# Nanobody design against an Oligoflexus DoxX protein

The target was a DoxX family protein from Oligoflexus, and the sequence used may represent a single domain of it. The site was a largely helical surface with an adjoining loop, where hydrophobic side chains lay alongside acidic residues and histidines.

Target sequence: MRSKIGWVLSVLPSLLLLFSGFNKIMATEEVLAGLTHFGIDPAHIKGLGVLEIMITLLYLIPRTSFIGAILLTGWMGGAIFTHVRVGDPYFMQVAVAFLIWIGFGLRHYSEVLPLLGMRKPTR

Starting binder, a 126-residue nanobody (VHH): QVQLVESGGGLVQAGGSLRLSCAASGNIAAYRIWGWYRQTPGSQRELVATISYYGDYPAGNTNYVDSVKGRFTISGDNAKNTVYLQMSSLKPEDTAVYYCNLLNPLLGDFYYRLYWGQGTQVTVSS

Co-folded model of the target and the binder:
Amino acid sequence: MRSKIGWVLSVLPSLLLLFSGFNKIMATEEVLAGLTHFGIDPAHIKGLGVLEIMITLLYLIPRTSFIGAILLTGWMGGAIFTHVRVGDPYFMQVAVAFLIWIGFGLRHYSEVLPLLGMRKPTR
Amino acid sequence: QVQLVESGGGLVQAGGSLRLSCAASGNIAAYRIWGWYRQTPGSQRELVATISYYGDYPAGNTNYVDSVKGRFTISGDNAKNTVYLQMSSLKPEDTAVYYCNLLNPLLGDFYYRLYWGQGTQVTVSS
């Protein structure tokens, strides 16, 4: 029940991240135009695309999902800062960051509550 | 579904001024990144200037290539879905075909639509 909702909230932002990562690997004209606007050197864009896909897959795999969520938080922080630097809107990047953790928390409910001090770890 | 039409090109003497316009037809997103590029025969298209908007407000900084800083100004008229390039103190080196583009970051930069105009010739005689 919570796990099903957690998976929906995890998969939706993950599809966006995977699609975005794929377009970076392909160095599409659209991606390059965005980099020009943000003043970002395109030399590393394909590597960033690979990284984006890799950390998203870590997030989706239950065994590594905590590490994936941490790395995706760093990824979204970078995206937020990129938009802030040029004065562009960033609310979608913030929303994705929150969805990542809500999805993770609902998938791993019994493990997250003790970290928030809400109940004892179950063993 | 979005078409860009450039206008305002032509022949001008060195030191003169010219104003390029690029009008978008159709429904465009609130978050818009406009660009002006130029190309000479045998070369790749190069950036001249960019500007971004969210709704009626400028969203970010303008960017200019170093060779046009202080001479060219990019601006927009959101009521007309139009971007302008005011070119002053023109030099023969500025001779090129000028293209505008419009980048619509959809879904907060996870997906983009990119549109190009057909180009307008600018010729600066000495």

All structures and effects described here came from computation and remain unverified by experiment. Residues are numbered sequentially along each chain, not by an antibody numbering scheme. Every replacement was made in the binder, and each mutant was built on the best design so far.

## CDR3 along the target's helices

The first mutant carried Y112H, at a CDR3 tyrosine that lay against the target's Glu30. Computationally, it bound comparably to the starting design, which was retained. His112 still touched Glu30, although the binder's Gly108 lost its backbone hydrogen bond to the target's Gln93. A smaller aromatic ring apparently covered this spot about as well.

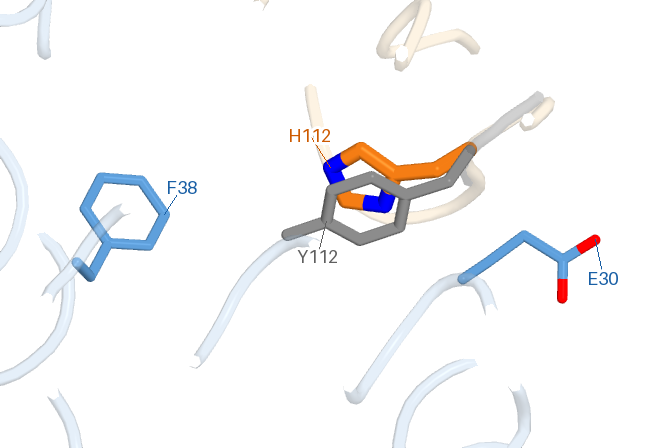
Y112H beside the target's Glu30 and Phe38, with the old side chain in gray, the new one in orange and target residues in blue. In every panel, a dashed line is a polar contact in that particular model; the text counts only contacts that most of the models share.

D109S replaced an aspartate that hydrogen-bonded to the target's His83 and also rested against it. Predicted binding improved, and this mutant became the best design so far. Ser109 kept the hydrogen bond without the packing. A small neutral hydroxyl may have satisfied the histidine at less cost than a carboxylate, which is hard to strip of water.

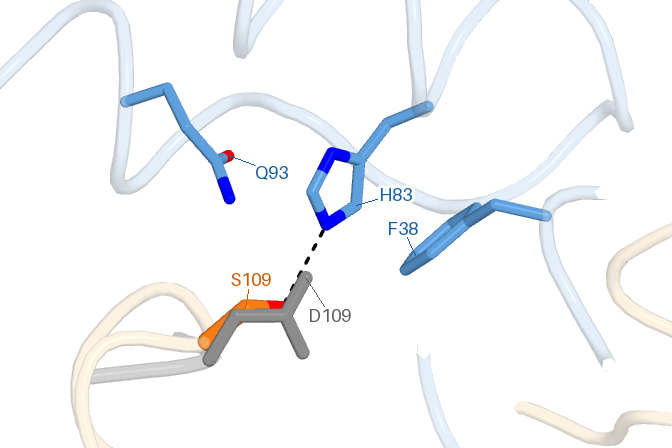
D109S with the target's Phe38, His83 and Gln93.

S109L then exchanged that serine, the partner of the target's His83, for leucine. The mutant was probably a weaker binder than the best design so far, and serine stayed. Leu109 gave up the His83 bond, leaned on the target's Met76 and Gln93, and made a backbone hydrogen bond to its Ser20. Meanwhile the binder's Gly108 lost its bond to Gln93, and Phe110 lost touch with Met76. The larger, nonpolar side chain seemed to gain its contacts at its neighbors' expense.

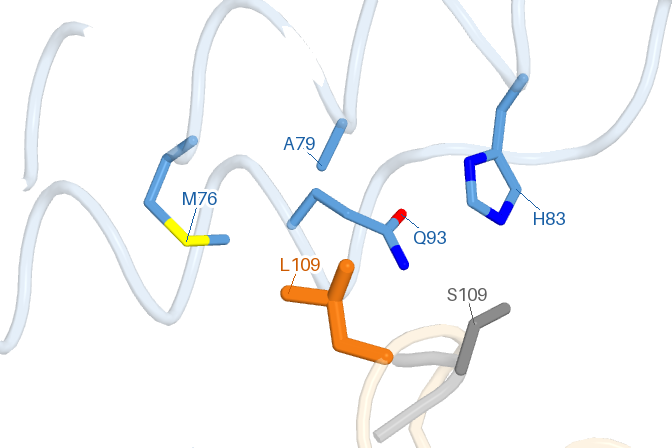
S109L with the target's Met76, Ala79, His83 and Gln93.

L103Y altered a leucine that sat on the target's Ala33. The mutant was predicted to bind far more loosely and was dropped. The model could not place it reliably, so its contacts were unknown. An alanine leaves a helix surface exposed for close approach, and tyrosine may have been too bulky for the gap.

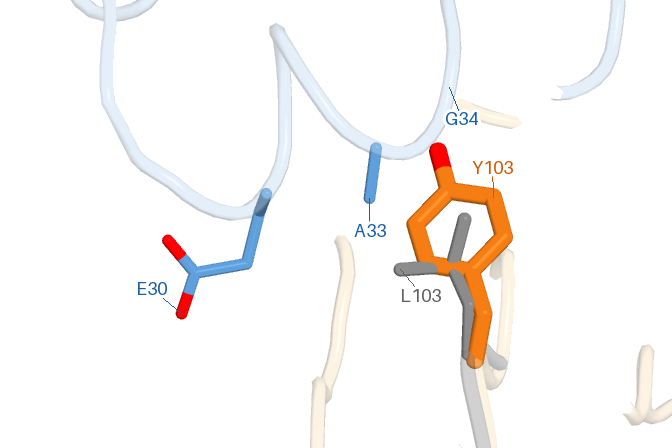
L103Y with the target's Glu30, Ala33 and Gly34.

The next mutant combined L103P and Y112I, replacing the leucine on the target's Ala33 and the tyrosine that now spanned its Glu30 and Gly34. The modelled grip loosened greatly, and neither replacement was kept. No dependable binding arrangement emerged. Proline could have distorted the base of CDR3, and isoleucine lacked a flat ring, but this mutant could not separate the two effects.

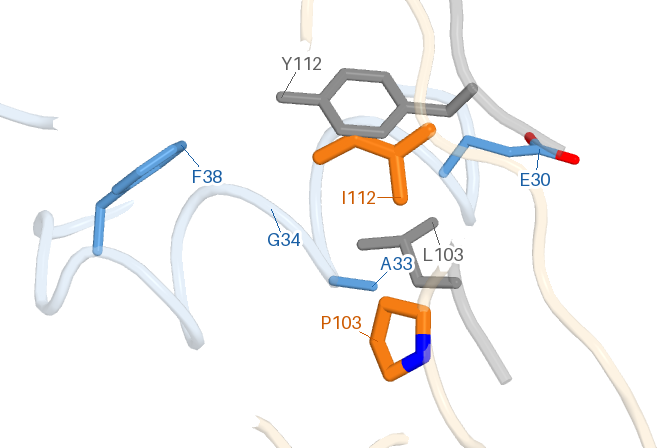
L103P and Y112I with the target's Glu30, Ala33, Gly34 and Phe38.

## CDR2 between His37 and the target's loop

S52T changed a CDR2 serine that hydrogen-bonded to the target's Asp88. In the calculations, the mutant compared favorably with the best design so far and took its place, carrying D109S along. Thr52 lost the Asp88 bond and settled against the target's His37. Its extra methyl group probably offered a nonpolar contact worth more than the hydrogen bond.

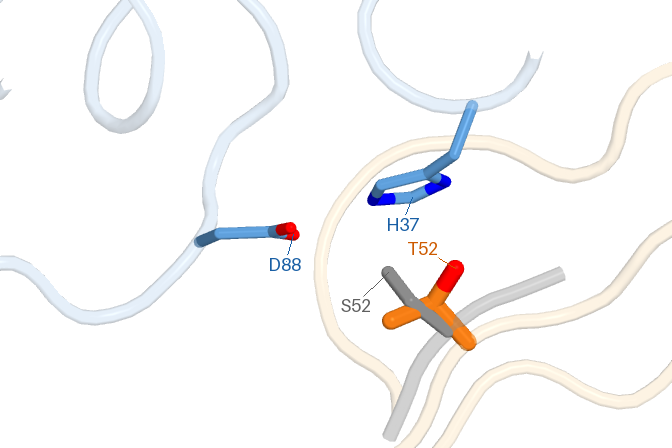
S52T with the target's His37 and Asp88.

Y54N and L103F came together, at a tyrosine resting on the target's Pro89 and the leucine on its Ala33. Predicted binding was severely impaired, and the pair was discarded. Asn54 still touched Pro89 and added a hydrogen bond to the backbone of the target's Gly87, while Phe103 reached both Ala33 and Gly34. However, the binder's Tyr31, Thr52 and Phe110 lost their packing against His83, His37 and Ser20, respectively. A ring at 103 may have pushed the binder out of position, consistent with L103Y, though losing the ring at 54 could also have mattered.

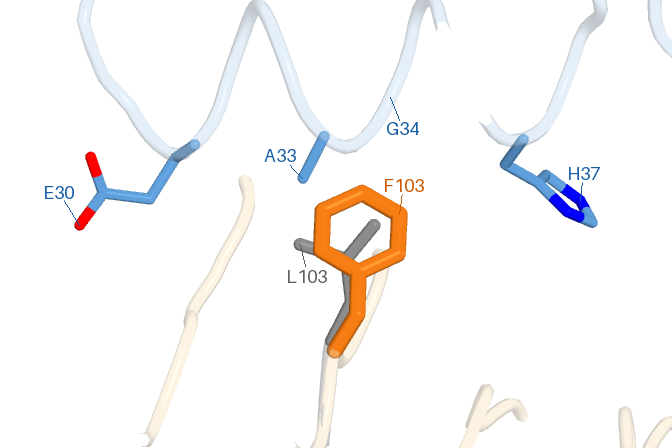
L103F with the target's Glu30, Ala33, Gly34 and His37.

## The CDR3 aromatics and their neighbors

F110L was paired with Y112K. Phe110 had nestled among the target's Leu16, Leu17, Ser20, Met76 and Val96, and Tyr112 had covered its Glu30 and Gly34. This mutant was probably a much weaker binder than the best design so far and was not carried forward. Leu110 no longer reached Met76 or Val96, and Lys112 touched only Glu30. Both positions covered less of the target, so either could have contributed.

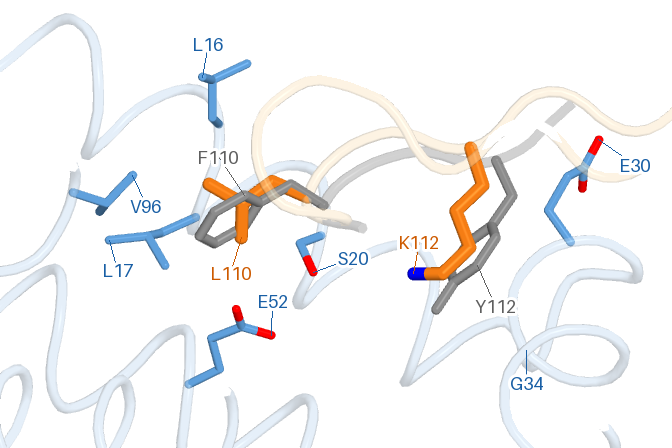
F110L and Y112K with target residues including Leu16, Leu17, Ser20, Glu30, Gly34 and Val96.

Y112R replaced the same tyrosine over the target's Glu30 and Gly34, this time alone. The mutant was expected to bind more loosely, so tyrosine remained. Arg112 touched Glu30 without a salt bridge appearing, and it left Gly34 uncovered. An opposite charge near the glutamate apparently did not make up for the ring.

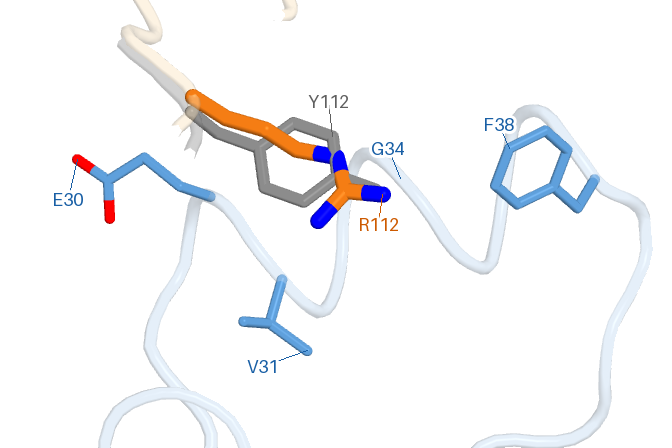
Y112R with the target's Glu30, Val31, Gly34 and Phe38.

G108D and L114S replaced a glycine whose backbone bonded to the target's Gln93 and a leucine lying on its Glu29 and Glu30. The predicted grip slackened sharply, and the mutant was set aside. Its position on the target was too uncertain to read contacts from. Aspartate may have hindered a backbone shape open to glycine, or serine may have removed needed nonpolar surface.

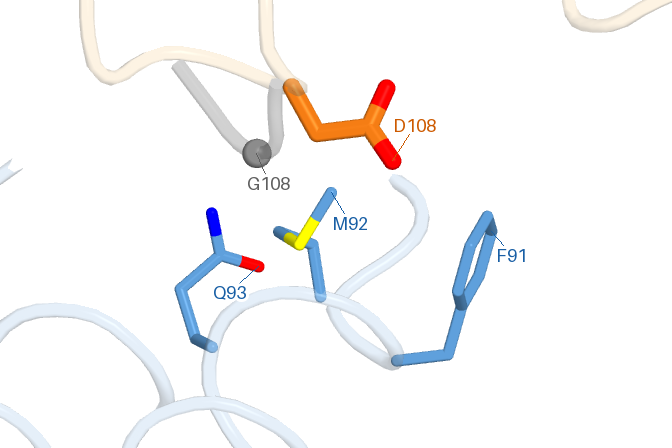
G108D with the target's Phe91, Met92 and Gln93.

Y112D put an aspartate in place of the tyrosine covering the target's Glu30 and Gly34. Computationally, it bound far less favorably than the best design so far and was rejected. Asp112 touched only Glu30, and the binder's Phe110 traded its contact with the target's Ser20 for one with Met92. Repulsion between the two acids probably added to the cost of removing the ring.

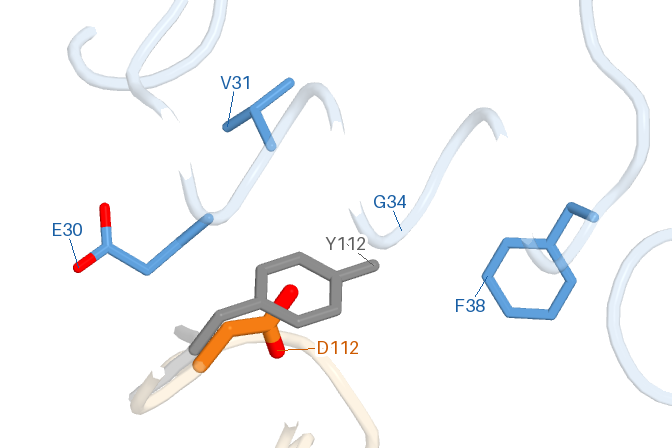
Y112D with the target's Glu30, Val31, Gly34 and Phe38.

Y54F and F110I changed the tyrosine on the target's Pro89 and the phenylalanine among its Leu16, Leu17, Ser20, Met76 and Val96. Modelled binding declined, and both original residues stayed. Phe54 preserved the Pro89 contact, whereas Ile110 packed only against Leu16 and made a backbone hydrogen bond to Ser20. Poorer filling of the hydrophobic patch was the likelier cause, although neither replacement was tested alone.

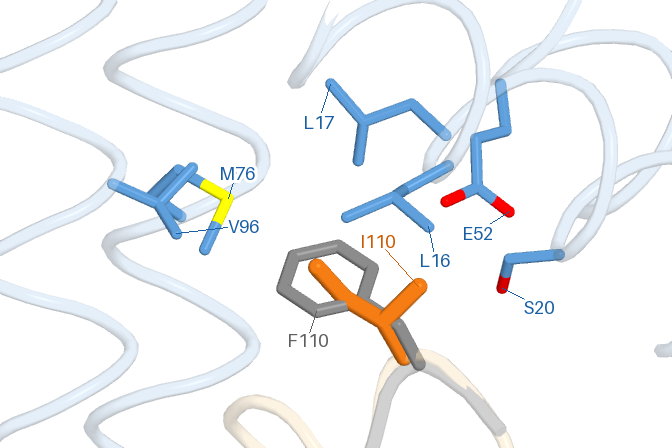
F110I with target residues including Leu16, Leu17, Ser20, Met76 and Val96.

## The flanks of CDR3

N104Q and L106G replaced two residues that had no persistent contact with the target. The mutant was probably a stronger binder, and it became the best design so far, retaining D109S and S52T. Neither new residue engaged the target steadily, and the binder's Phe110 stopped packing against the target's Ser20. The contacts did not explain the gain. A change in loop shape or flexibility was possible, but neither replacement could be credited individually.

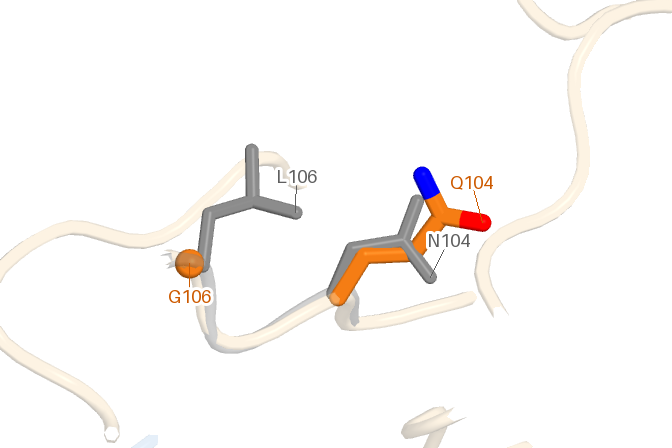
N104Q and L106G, with no target residue near enough to be drawn.

L114W changed the leucine that lay across the target's Glu29, Glu30 and Ala33. The mutant was predicted to bind much more loosely and was abandoned. It yielded no trustworthy model of the complex. The large indole may not have fitted where leucine had sat close to the helix.

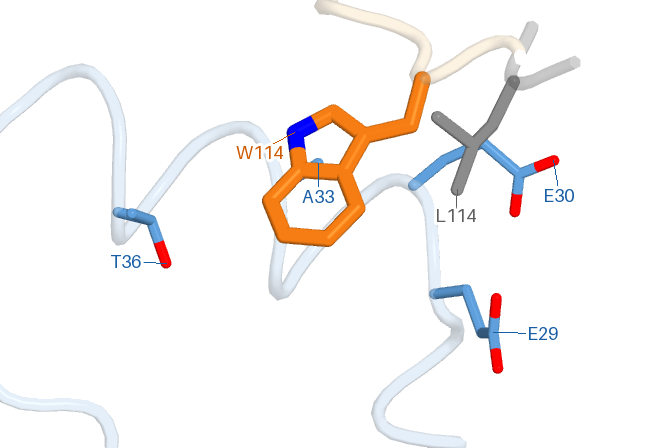
L114W with the target's Glu29, Glu30, Ala33 and Thr36.

Y112I, on its own, replaced the tyrosine that by now covered the target's Glu30, Val31 and Gly34. The computed grip weakened greatly, so tyrosine was kept. The mutant could not be placed with confidence. A short, branched side chain probably could not lie along the helix as a ring did, and this replacement may have sufficed to undermine the earlier pairing with L103P.

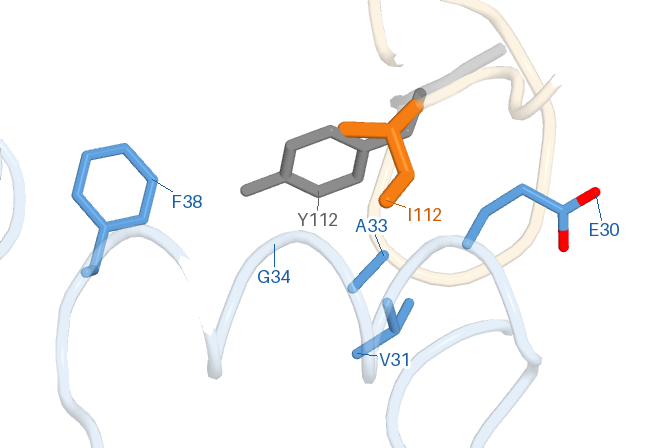
Y112I laid onto the pose of the preceding best design, with the target's Glu30, Val31, Ala33, Gly34 and Phe38.

## The resulting interface

The best design overall carried S52T, N104Q, L106G and D109S. It was predicted to bind far better than the starting design, and its interface was modelled with confidence.

Final sequence: QVQLVESGGGLVQAGGSLRLSCAASGNIAAYRIWGWYRQTPGSQRELVATITYYGDYPAGNTNYVDSVKGRFTISGDNAKNTVYLQMSSLKPEDTAVYYCNLLQPGLGSFYYRLYWGQGTQVTVSS

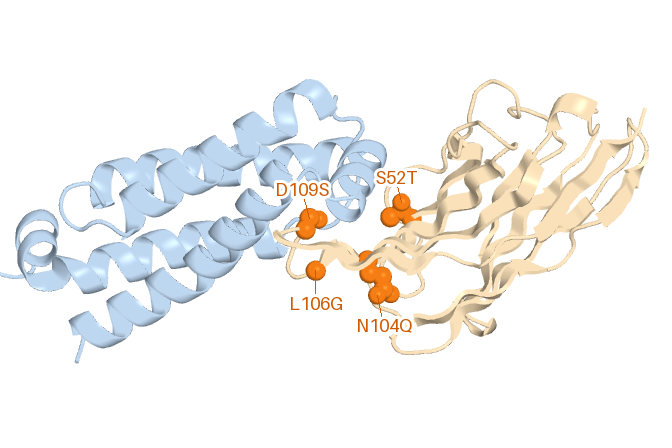
The final complex, with the target in pale blue, the binder in pale orange and side chains that differ from the start as orange spheres.

The predictions favored an interface led by CDR3. The binder's Phe110 filled the target's patch of Leu16, Leu17, Met76 and Val96, with Leu107 on Leu16 and Met92, and Tyr111 on Phe19. Position 109 did best with a small, neutral hydrogen-bonding partner for the target's His83, next to the backbone bond from Gly108 to Gln93. Along the target's helix from Glu29 to Gly34, the preference was for a ring at 112 (tyrosine, or histidine in the starting design) and medium-sized leucines at 103 and 114. Outside CDR3, threonine at 52 suited the target's His37, while the binder's Tyr31 and Tyr54 stayed against the loop at Asp88 and Pro89.

The predictions argued against large aromatics at 103 or 114, leucine at 109, and charged or branched side chains at 112. Aliphatic residues at 110 and aspartate at 108 also looked unfavorable, though they were tried only alongside other replacements.